The target was a bacterial metal/formaldehyde-sensitive transcriptional repressor. Its binding site lay along two helices and the loop joining them, where aliphatic and aromatic side chains were interspersed with polar and charged ones.

Target sequence: MPHSPEDKKRAITRVRRIKGQAEALERAIDAGTDCAPLLQQIVALRGAANGLMTEVMESHLRETFGPNINPNDDRAHDENVEAIMKILRTYFK

The starting design was a helical minibinder of 65 residues: METVAEFLRRYARTLGGDKRRALEILAEAADNLSPAELRAAIPEFTSPNVRELVEMVAAIMEAQQ

Structure prediction before any mutation:
């Protein structure tokens, strides 16, 4: 989970958009909206969820690899990089 | 829809050196291992951030099956 306040804010903003889309979809179903427009709303909601997933993944990549403003953080990120290369290569044939 | 391996390779292109290579290896793992096989590697990492990243990759692989 992202620990940066900026990363948390971006993720929550996306969640709020999804919440609004879900509420609009509920109203559309209740109102008897035709199938094609309703399915378009569902596709849009799925896309918003995928965008949230991408945002969360990008936040974790930034935490794991940088970029860094603090030189001491570069050492930890370099160790993460070395660990990934060293350990995961042992799982390939 | 973009696979997690495709996403990792795309993100890797914004990085250089060993960081780029590490993400390319993780993407290759996502293409070639099952989620269970990838999770088997998690205990070997000491970094919480790396453990969480690898778990998230495995979870997305499962969701995209």
């Amino acid at each position: 989970m992202p620990h940066s306040p900026e990363d948390k804010k971006r993720a929550i903003t996306r969640v709020r958009r999804i919440k609004g889309q879900a509420e609009a979809l509920e109203r559309a179903i209740d109102a008897g909206t035709d199938c094609a427009p309703l399915l378009q709303q569902i596709v849009a909601l799925r896309g918003a969820a995928n965008g949230l997933m991408t945002e969360v993944m990008e936040s974790h990549l930034r935490e794991t690899f940088g970029p860094n403003i603090n030189p001491n953080d570069d050492r930890a990120h370099d160790e993460n990089v070395e660990a990934i290369m060293k350990i995961l290569r042992t799982y390939f044939k | 829809m973009e696979t997690v391996a495709e996403f990792l390779r795309r993100y890797a292109r914004t990085l250089g050196g060993d960081k780029r290579r590490a993400l390319e290896i993780l993407a290759e793992a996502a293409d070639n291992l099952s989620p269970a096989e990838l999770r088997a590697a998690i205990p070997e990492f000491t970094s919480p951030n790396v453990r969480e990243l690898v778990e998230m990759v495995a979870a997305i692989m499962e969701a995209q099956q």

Each mutant was made from the best design so far, the incumbent, and compared with it. All structures and binding changes described here were computational predictions rather than experimental observations.

## Mutant 1: L38F/A41S/E44D

In the binder's third helix, Leu38 grazed target Leu88, Ala41 lay against target Tyr91, and Glu44 touched target Ile87 and hydrogen-bonded to Tyr91. Predicted binding was reduced. Ser41 reached both Ile87 and Tyr91, but Phe38 and Asp44 held no steady contact. Aspartate may have been too short to reach the tyrosine, although its effect was not isolated.

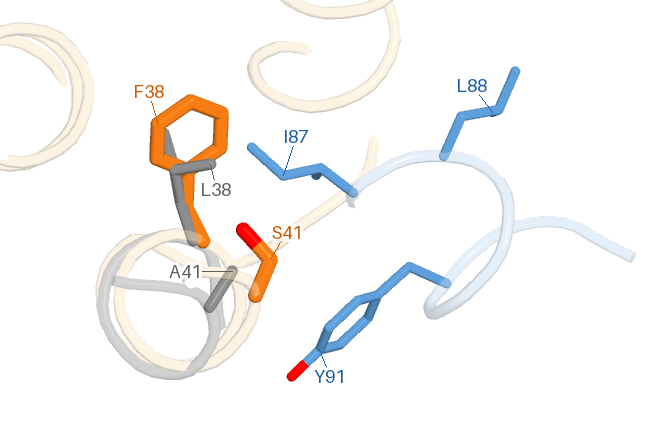
A41S and L38F are shown with target Ile87, Leu88 and Tyr91, with old side chains gray, new ones orange and target residues blue. Throughout, dashed lines are the polar contacts of just the one model drawn; the text follows the consensus of the predictions, so the two can differ.

## Mutant 2: D18S/S47Q

Binder Asp18 rested on target Met85, while binder Ser47 hydrogen-bonded to target Asn80. The mutant ranked higher and became the incumbent. Ser18 only brushed the target, Gln47 packed against Asn80, and binder Asn49 and Leu53 gained backbone hydrogen bonds to target His60. Removing a charge beside methionine may have helped, but either mutation could have been responsible.

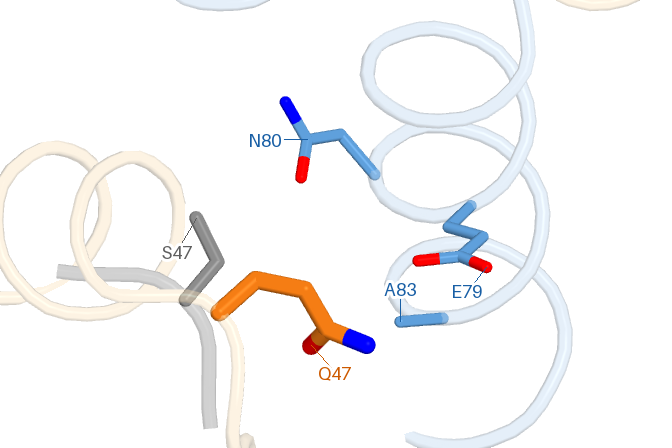
S47Q is shown with target Glu79, Asn80 and Ala83.

## Mutant 3: I25V

Ile25, in the binder's second helix, contacted target Met85, Leu88 and Arg89. With valine, predicted binding was essentially unchanged, and the incumbent was retained. Val25 kept the same partners, suggesting that isoleucine's extra carbon contributed little.

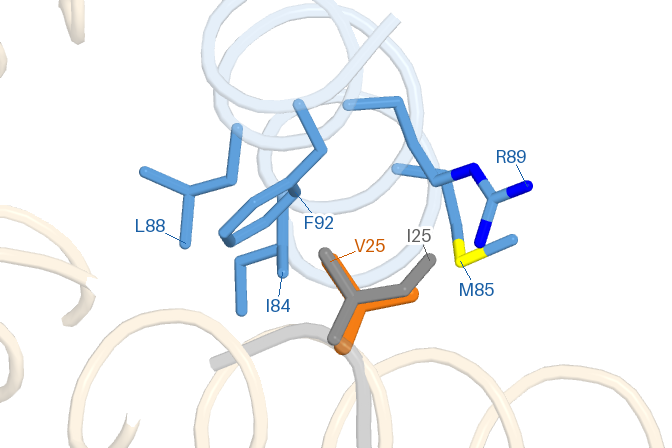
I25V is shown with target Met85, Leu88 and Arg89.

## Mutant 4: V4I/E52Q/L53K

Binder Val4 lightly touched target Met57; in the fourth helix, Glu52 met target His60, and Leu53 lay against target His60, Leu61 and Phe65. Predicted affinity decreased. Ile4 stayed peripheral and Gln52 disengaged, while Lys53 exchanged Leu61 and Phe65 for a salt bridge to target Glu63 and a hydrogen bond to target Thr64. These polar bonds probably compensated poorly for lost hydrophobic packing.

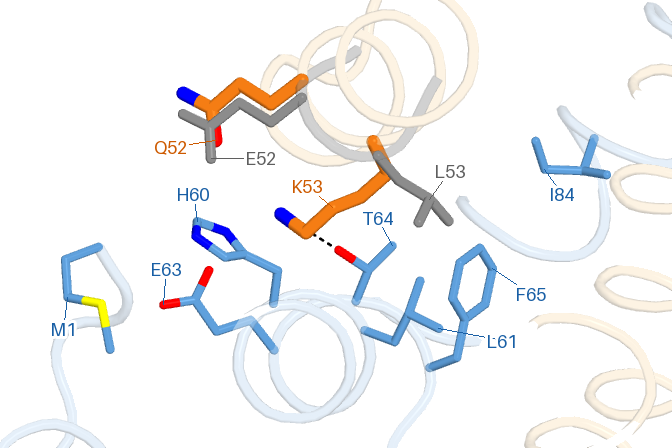
L53K and E52Q are shown with target His60, Leu61, Glu63, Thr64 and Phe65.

## Mutant 5: E37Q/F45V

Binder Glu37 skimmed target Tyr91, whereas Phe45, in a binder loop, covered target Ala83, Ile84, Ile87 and Leu88. The mutant was predicted to bind more weakly. Gln37 remained marginal and Val45 retained only Ile87, making loss of the broad aromatic ring the likelier cause.

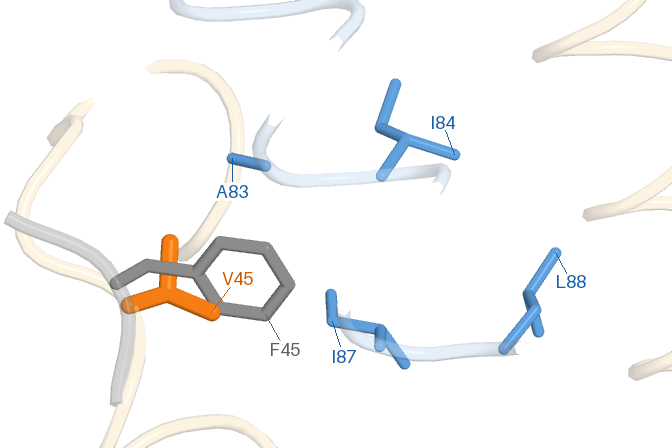
F45V is shown with target Ala83, Ile84, Ile87 and Leu88.

## Mutant 6: F7A

Phe7, in the binder's first helix, spanned target Thr54, Met57, Glu58 and Leu61. Alanine improved predicted binding and was carried forward. Ala7 touched only Thr54, but binder Val4 and Leu8 now packed against Met57, and binder Glu2 gained a backbone hydrogen bond to target Asn50. The smaller residue apparently let the helix settle closer.

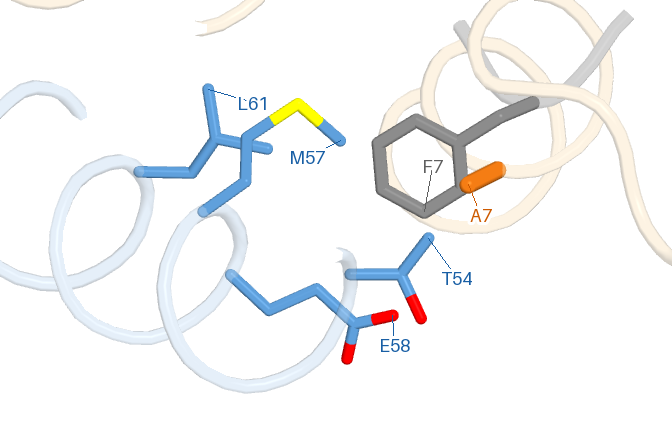
F7A is shown with target Thr54, Met57, Glu58 and Leu61.

## Mutant 7: A41P/Q47S/Q64N

Binder Ala41 contacted target Tyr91, Gln47 now only grazed target Glu79, Asn80 and Ala83, and Gln64 hydrogen-bonded to target Asn50. The mutant ranked far lower. Ser47 and Asn64 hydrogen-bonded to Asn80 and Asn50, respectively, but Pro41 lost contact, and binder Phe45 left target Ile84. Proline, lacking a backbone amide hydrogen, may have distorted the third helix.

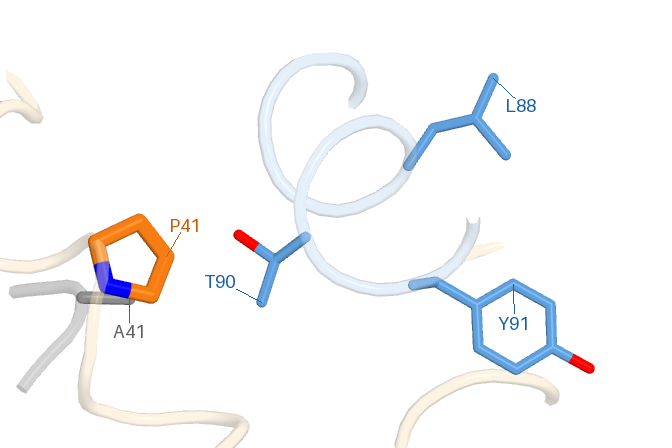
A41P is shown with target Leu88, Thr90 and Tyr91.

## Mutant 8: L53S

Binder Leu53 sat against target His60 and Leu61. Predicted affinity decreased sharply with serine. Ser53 hydrogen-bonded to His60 but no longer reached Leu61. As with lysine, a polar bond seemed a poor replacement for nonpolar packing, and here the mutation acted alone.

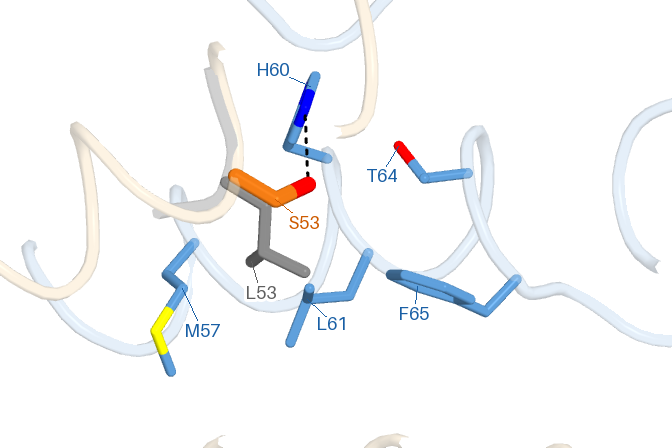
L53S is shown with target Met57, His60 and Leu61.

## Mutant 9: E2A/A29F

Binder Glu2 made a backbone hydrogen bond to target Asn50 and lay near the like charge of target Glu58; binder Ala29 abutted target Phe92. Predicted binding was greatly reduced. The binder could not be placed reliably, so contacts offered no explanation, although a ring at position 29 might have crowded Phe92.

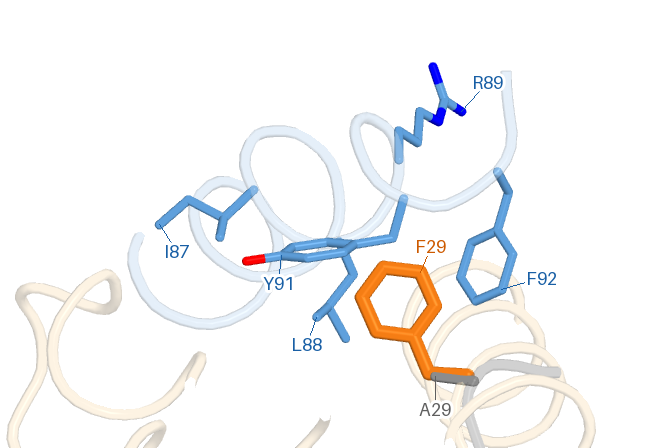
A29F is superimposed on the incumbent's pose near target Leu88, Tyr91 and Phe92.

## Mutant 10: L23Y/E52Q

Binder Leu23 touched target Leu61 and Phe65, and binder Glu52 touched target His60. This pair of mutations ranked much lower. No dependable binding geometry emerged, leaving it a conjecture that tyrosine was too large or polar for this hydrophobic patch.

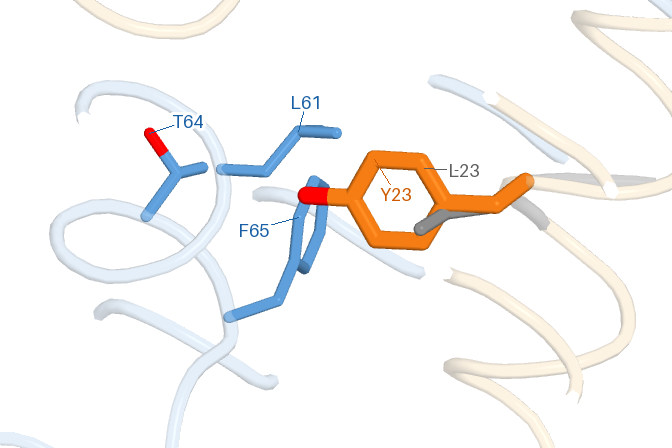
L23Y is superimposed on the incumbent's pose near target Leu61, Thr64 and Phe65.

## Mutant 11: E2Y/L38W

Aromatic residues replaced binder Glu2, with its backbone bond to target Asn50, and Leu38, which scarcely reached target Leu88. The mutant was predicted to bind far more weakly. Neither new residue engaged the target steadily, and the salt bridge from binder Arg10 to target Glu58 disappeared. The added bulk may have disturbed the binder's fold or placement.

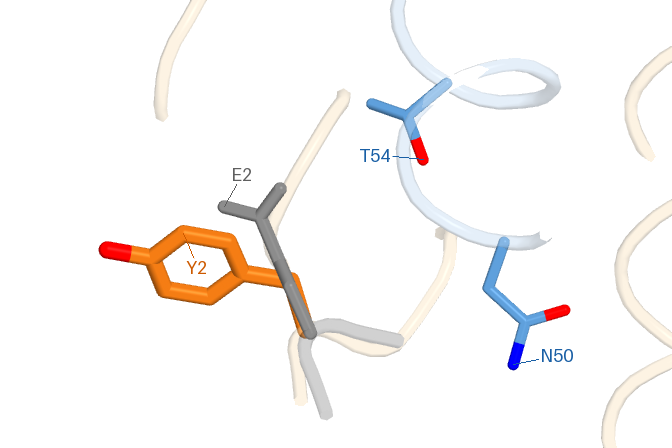
E2Y is shown with target Asn50 and Thr54.

## Mutant 12: A40K/E52R/A63Y

Binder Ala40 brushed target Tyr91, while Glu52 and Ala63 rested on target His60 and Met53, respectively. Predicted affinity decreased. All three larger side chains kept the same partners, so the contacts did not explain the loss.

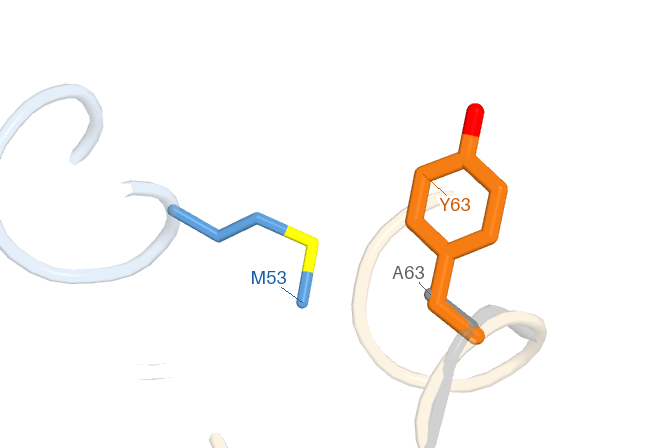
A63Y is shown with target Met53.

## Mutant 13: K19I/V50Y

Binder Lys19 packed against target Phe65 and Val81 and hydrogen-bonded to the Phe65 backbone; binder Val50 contacted target Asn80 and Ile84. A large reduction in predicted binding followed. Ile19 touched target Phe65, Ile69 and His77, but its side chain could not donate a hydrogen bond, and Tyr50 traded Ile84 for Phe65. Either loss could have mattered.

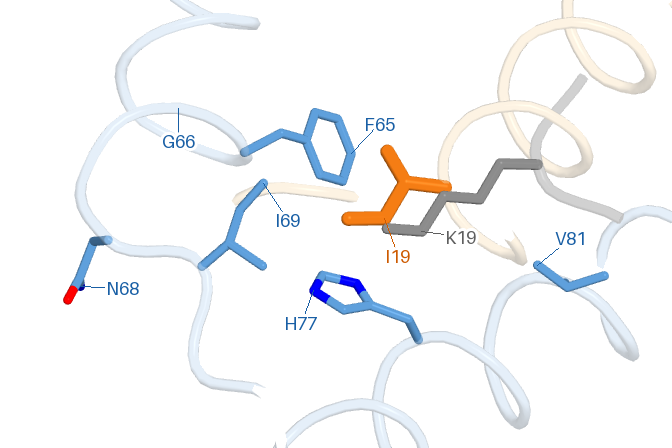
K19I is shown with target Phe65, Ile69, His77 and Val81.

## Mutant 14: L15K/N49Y/E52G

Binder Leu15 grazed target Phe65, Asn49 met target His60 and Thr64, and Glu52 also touched His60. The mutant ranked far below the incumbent. Tyr49 preserved a backbone hydrogen bond to His60 and lay against target Glu63 and Thr64, but Lys15 and Gly52 made little or no contact. Glycine may also have destabilized the fourth helix, though the effects could not be separated.

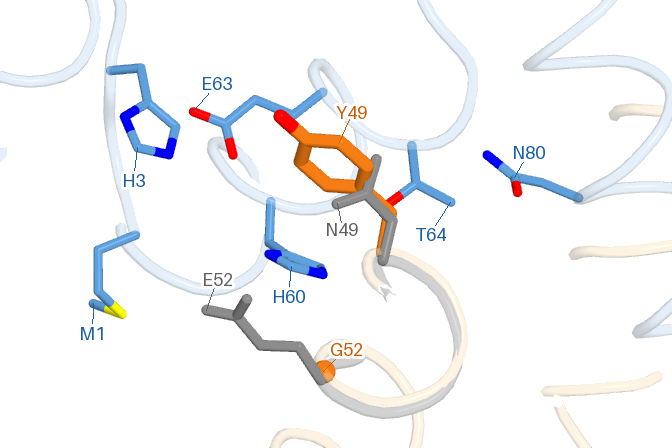
N49Y and E52G are shown with target His60, Glu63 and Thr64.

## Mutant 15: L38R

Binder Leu38 made only glancing contact with target Leu88. Arginine greatly reduced predicted binding, and the arrangement of the complex became uncertain. Since the mutants carrying phenylalanine or tryptophan here also ranked lower, leucine may have supported the binder's own fold.

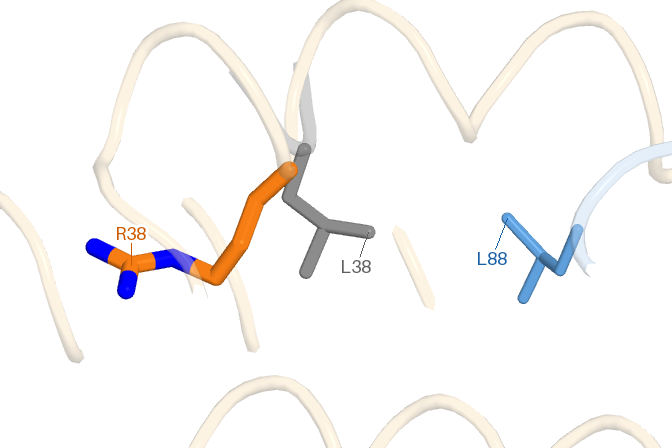
L38R is superimposed on the incumbent's pose near target Leu88.

## Mutant 16: L23A/E28R/A41Q

Binder Leu23 contacted target Leu61 and Phe65, while Glu28 and Ala41 met target Phe92 and Tyr91, respectively. Predicted affinity increased, making this mutant the incumbent. Ala23 and Arg28 hardly touched the target, but Gln41 reached target Leu88 as well as Tyr91, and binder Leu15 settled against target Phe65 and Asn68. Glutamine's reach and reduced bulk at position 23 were plausible contributors, though neither was tested alone.

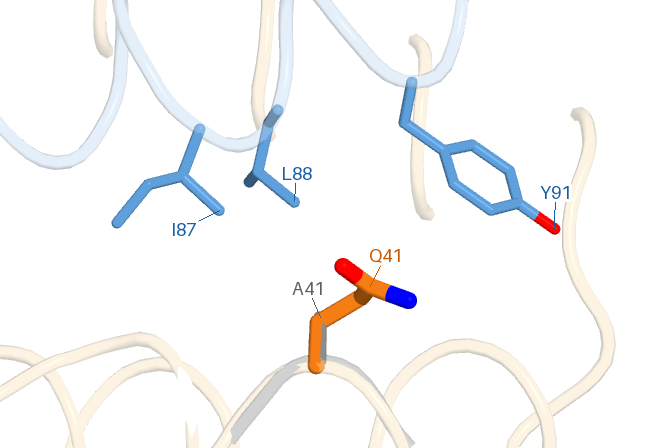
A41Q is shown with target Ile87, Leu88 and Tyr91.

## Mutant 17: A7G

Binder Ala7 rested on target Thr54. With glycine, the design was predicted to bind much more weakly. That contact vanished, as did those of binder Glu2 with target Asn50 and binder Leu8 with target Met57. Alanine probably supplied packing and helical stability that glycine lacked, without the bulk of phenylalanine.

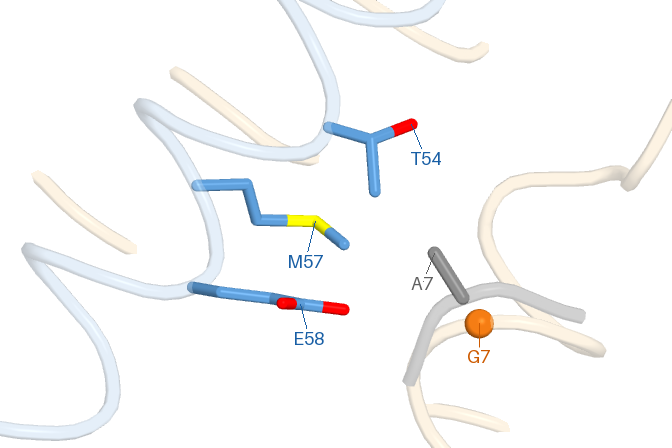
A7G is shown with target Thr54, Met57 and Glu58.

## Mutant 18: M56F

Met56, in the binder's fourth helix, lay across target Val56, Met57 and His60. The mutant ranked lower. Phe56 kept those partners, but binder Glu2, Ala7 and Tyr11 lost contacts with target Asn50, Thr54 and Arg62, respectively. The rigid ring may have displaced the first helix.

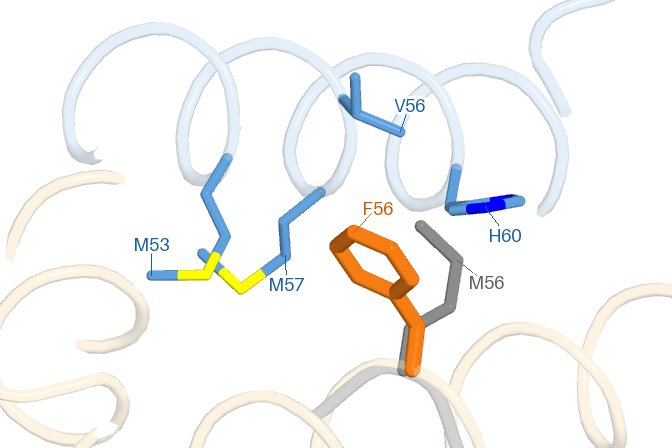
M56F is shown with target Met53, Val56, Met57 and His60.

## The final design and the target's preferences

Mutant 16 was the best design overall. It carried F7A/D18S/L23A/E28R/A41Q/S47Q, ranked far higher than the starting design, and had a confidently predicted interface.

Final sequence: METVAEALRRYARTLGGSKRRAAEILARAADNLSPAELRAQIPEFTQPNVRELVEMVAAIMEAQQ

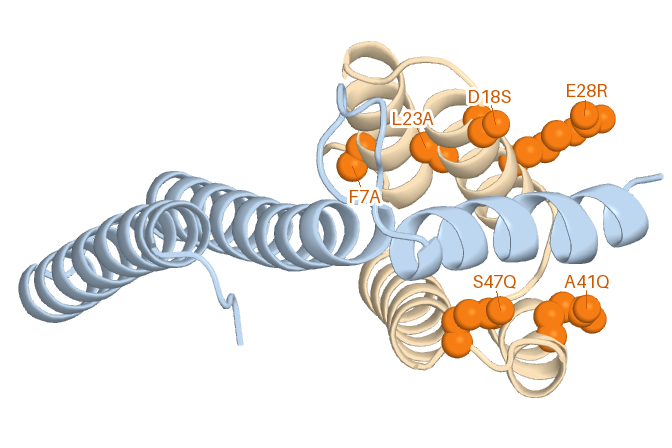
The final complex is shown with the target pale blue, the binder pale orange and side chains differing from the start as orange spheres.

The predictions favored hydrophobic side chains at the center of the interface: leucine at binder position 53 against target His60 and Leu61, flexible methionine at 56 against target Val56 and Met57, and probably phenylalanine at 45 over target Ile84, Ile87 and Leu88. Position 7 did best with alanine, position 25 accepted isoleucine or valine, and position 38 favored leucine despite minimal target contact. Evidence from combined mutations, and therefore less certain, supported a hydrogen-bonding lysine at 19, small residues at 18, 23 and 29, and glutamines at 41 and 47.

The predictions disfavored polar residues at binder position 53, arginine at 38, glycine at 7 and phenylalanine at 56. More tentatively, they also argued against other helix-breaking substitutions and against adding aromatic bulk at 2, 23, 29, 38 or 50. Overall, they favored side chains sized to let the helices lie against the target, and new polar bonds did not make up for lost hydrophobic packing.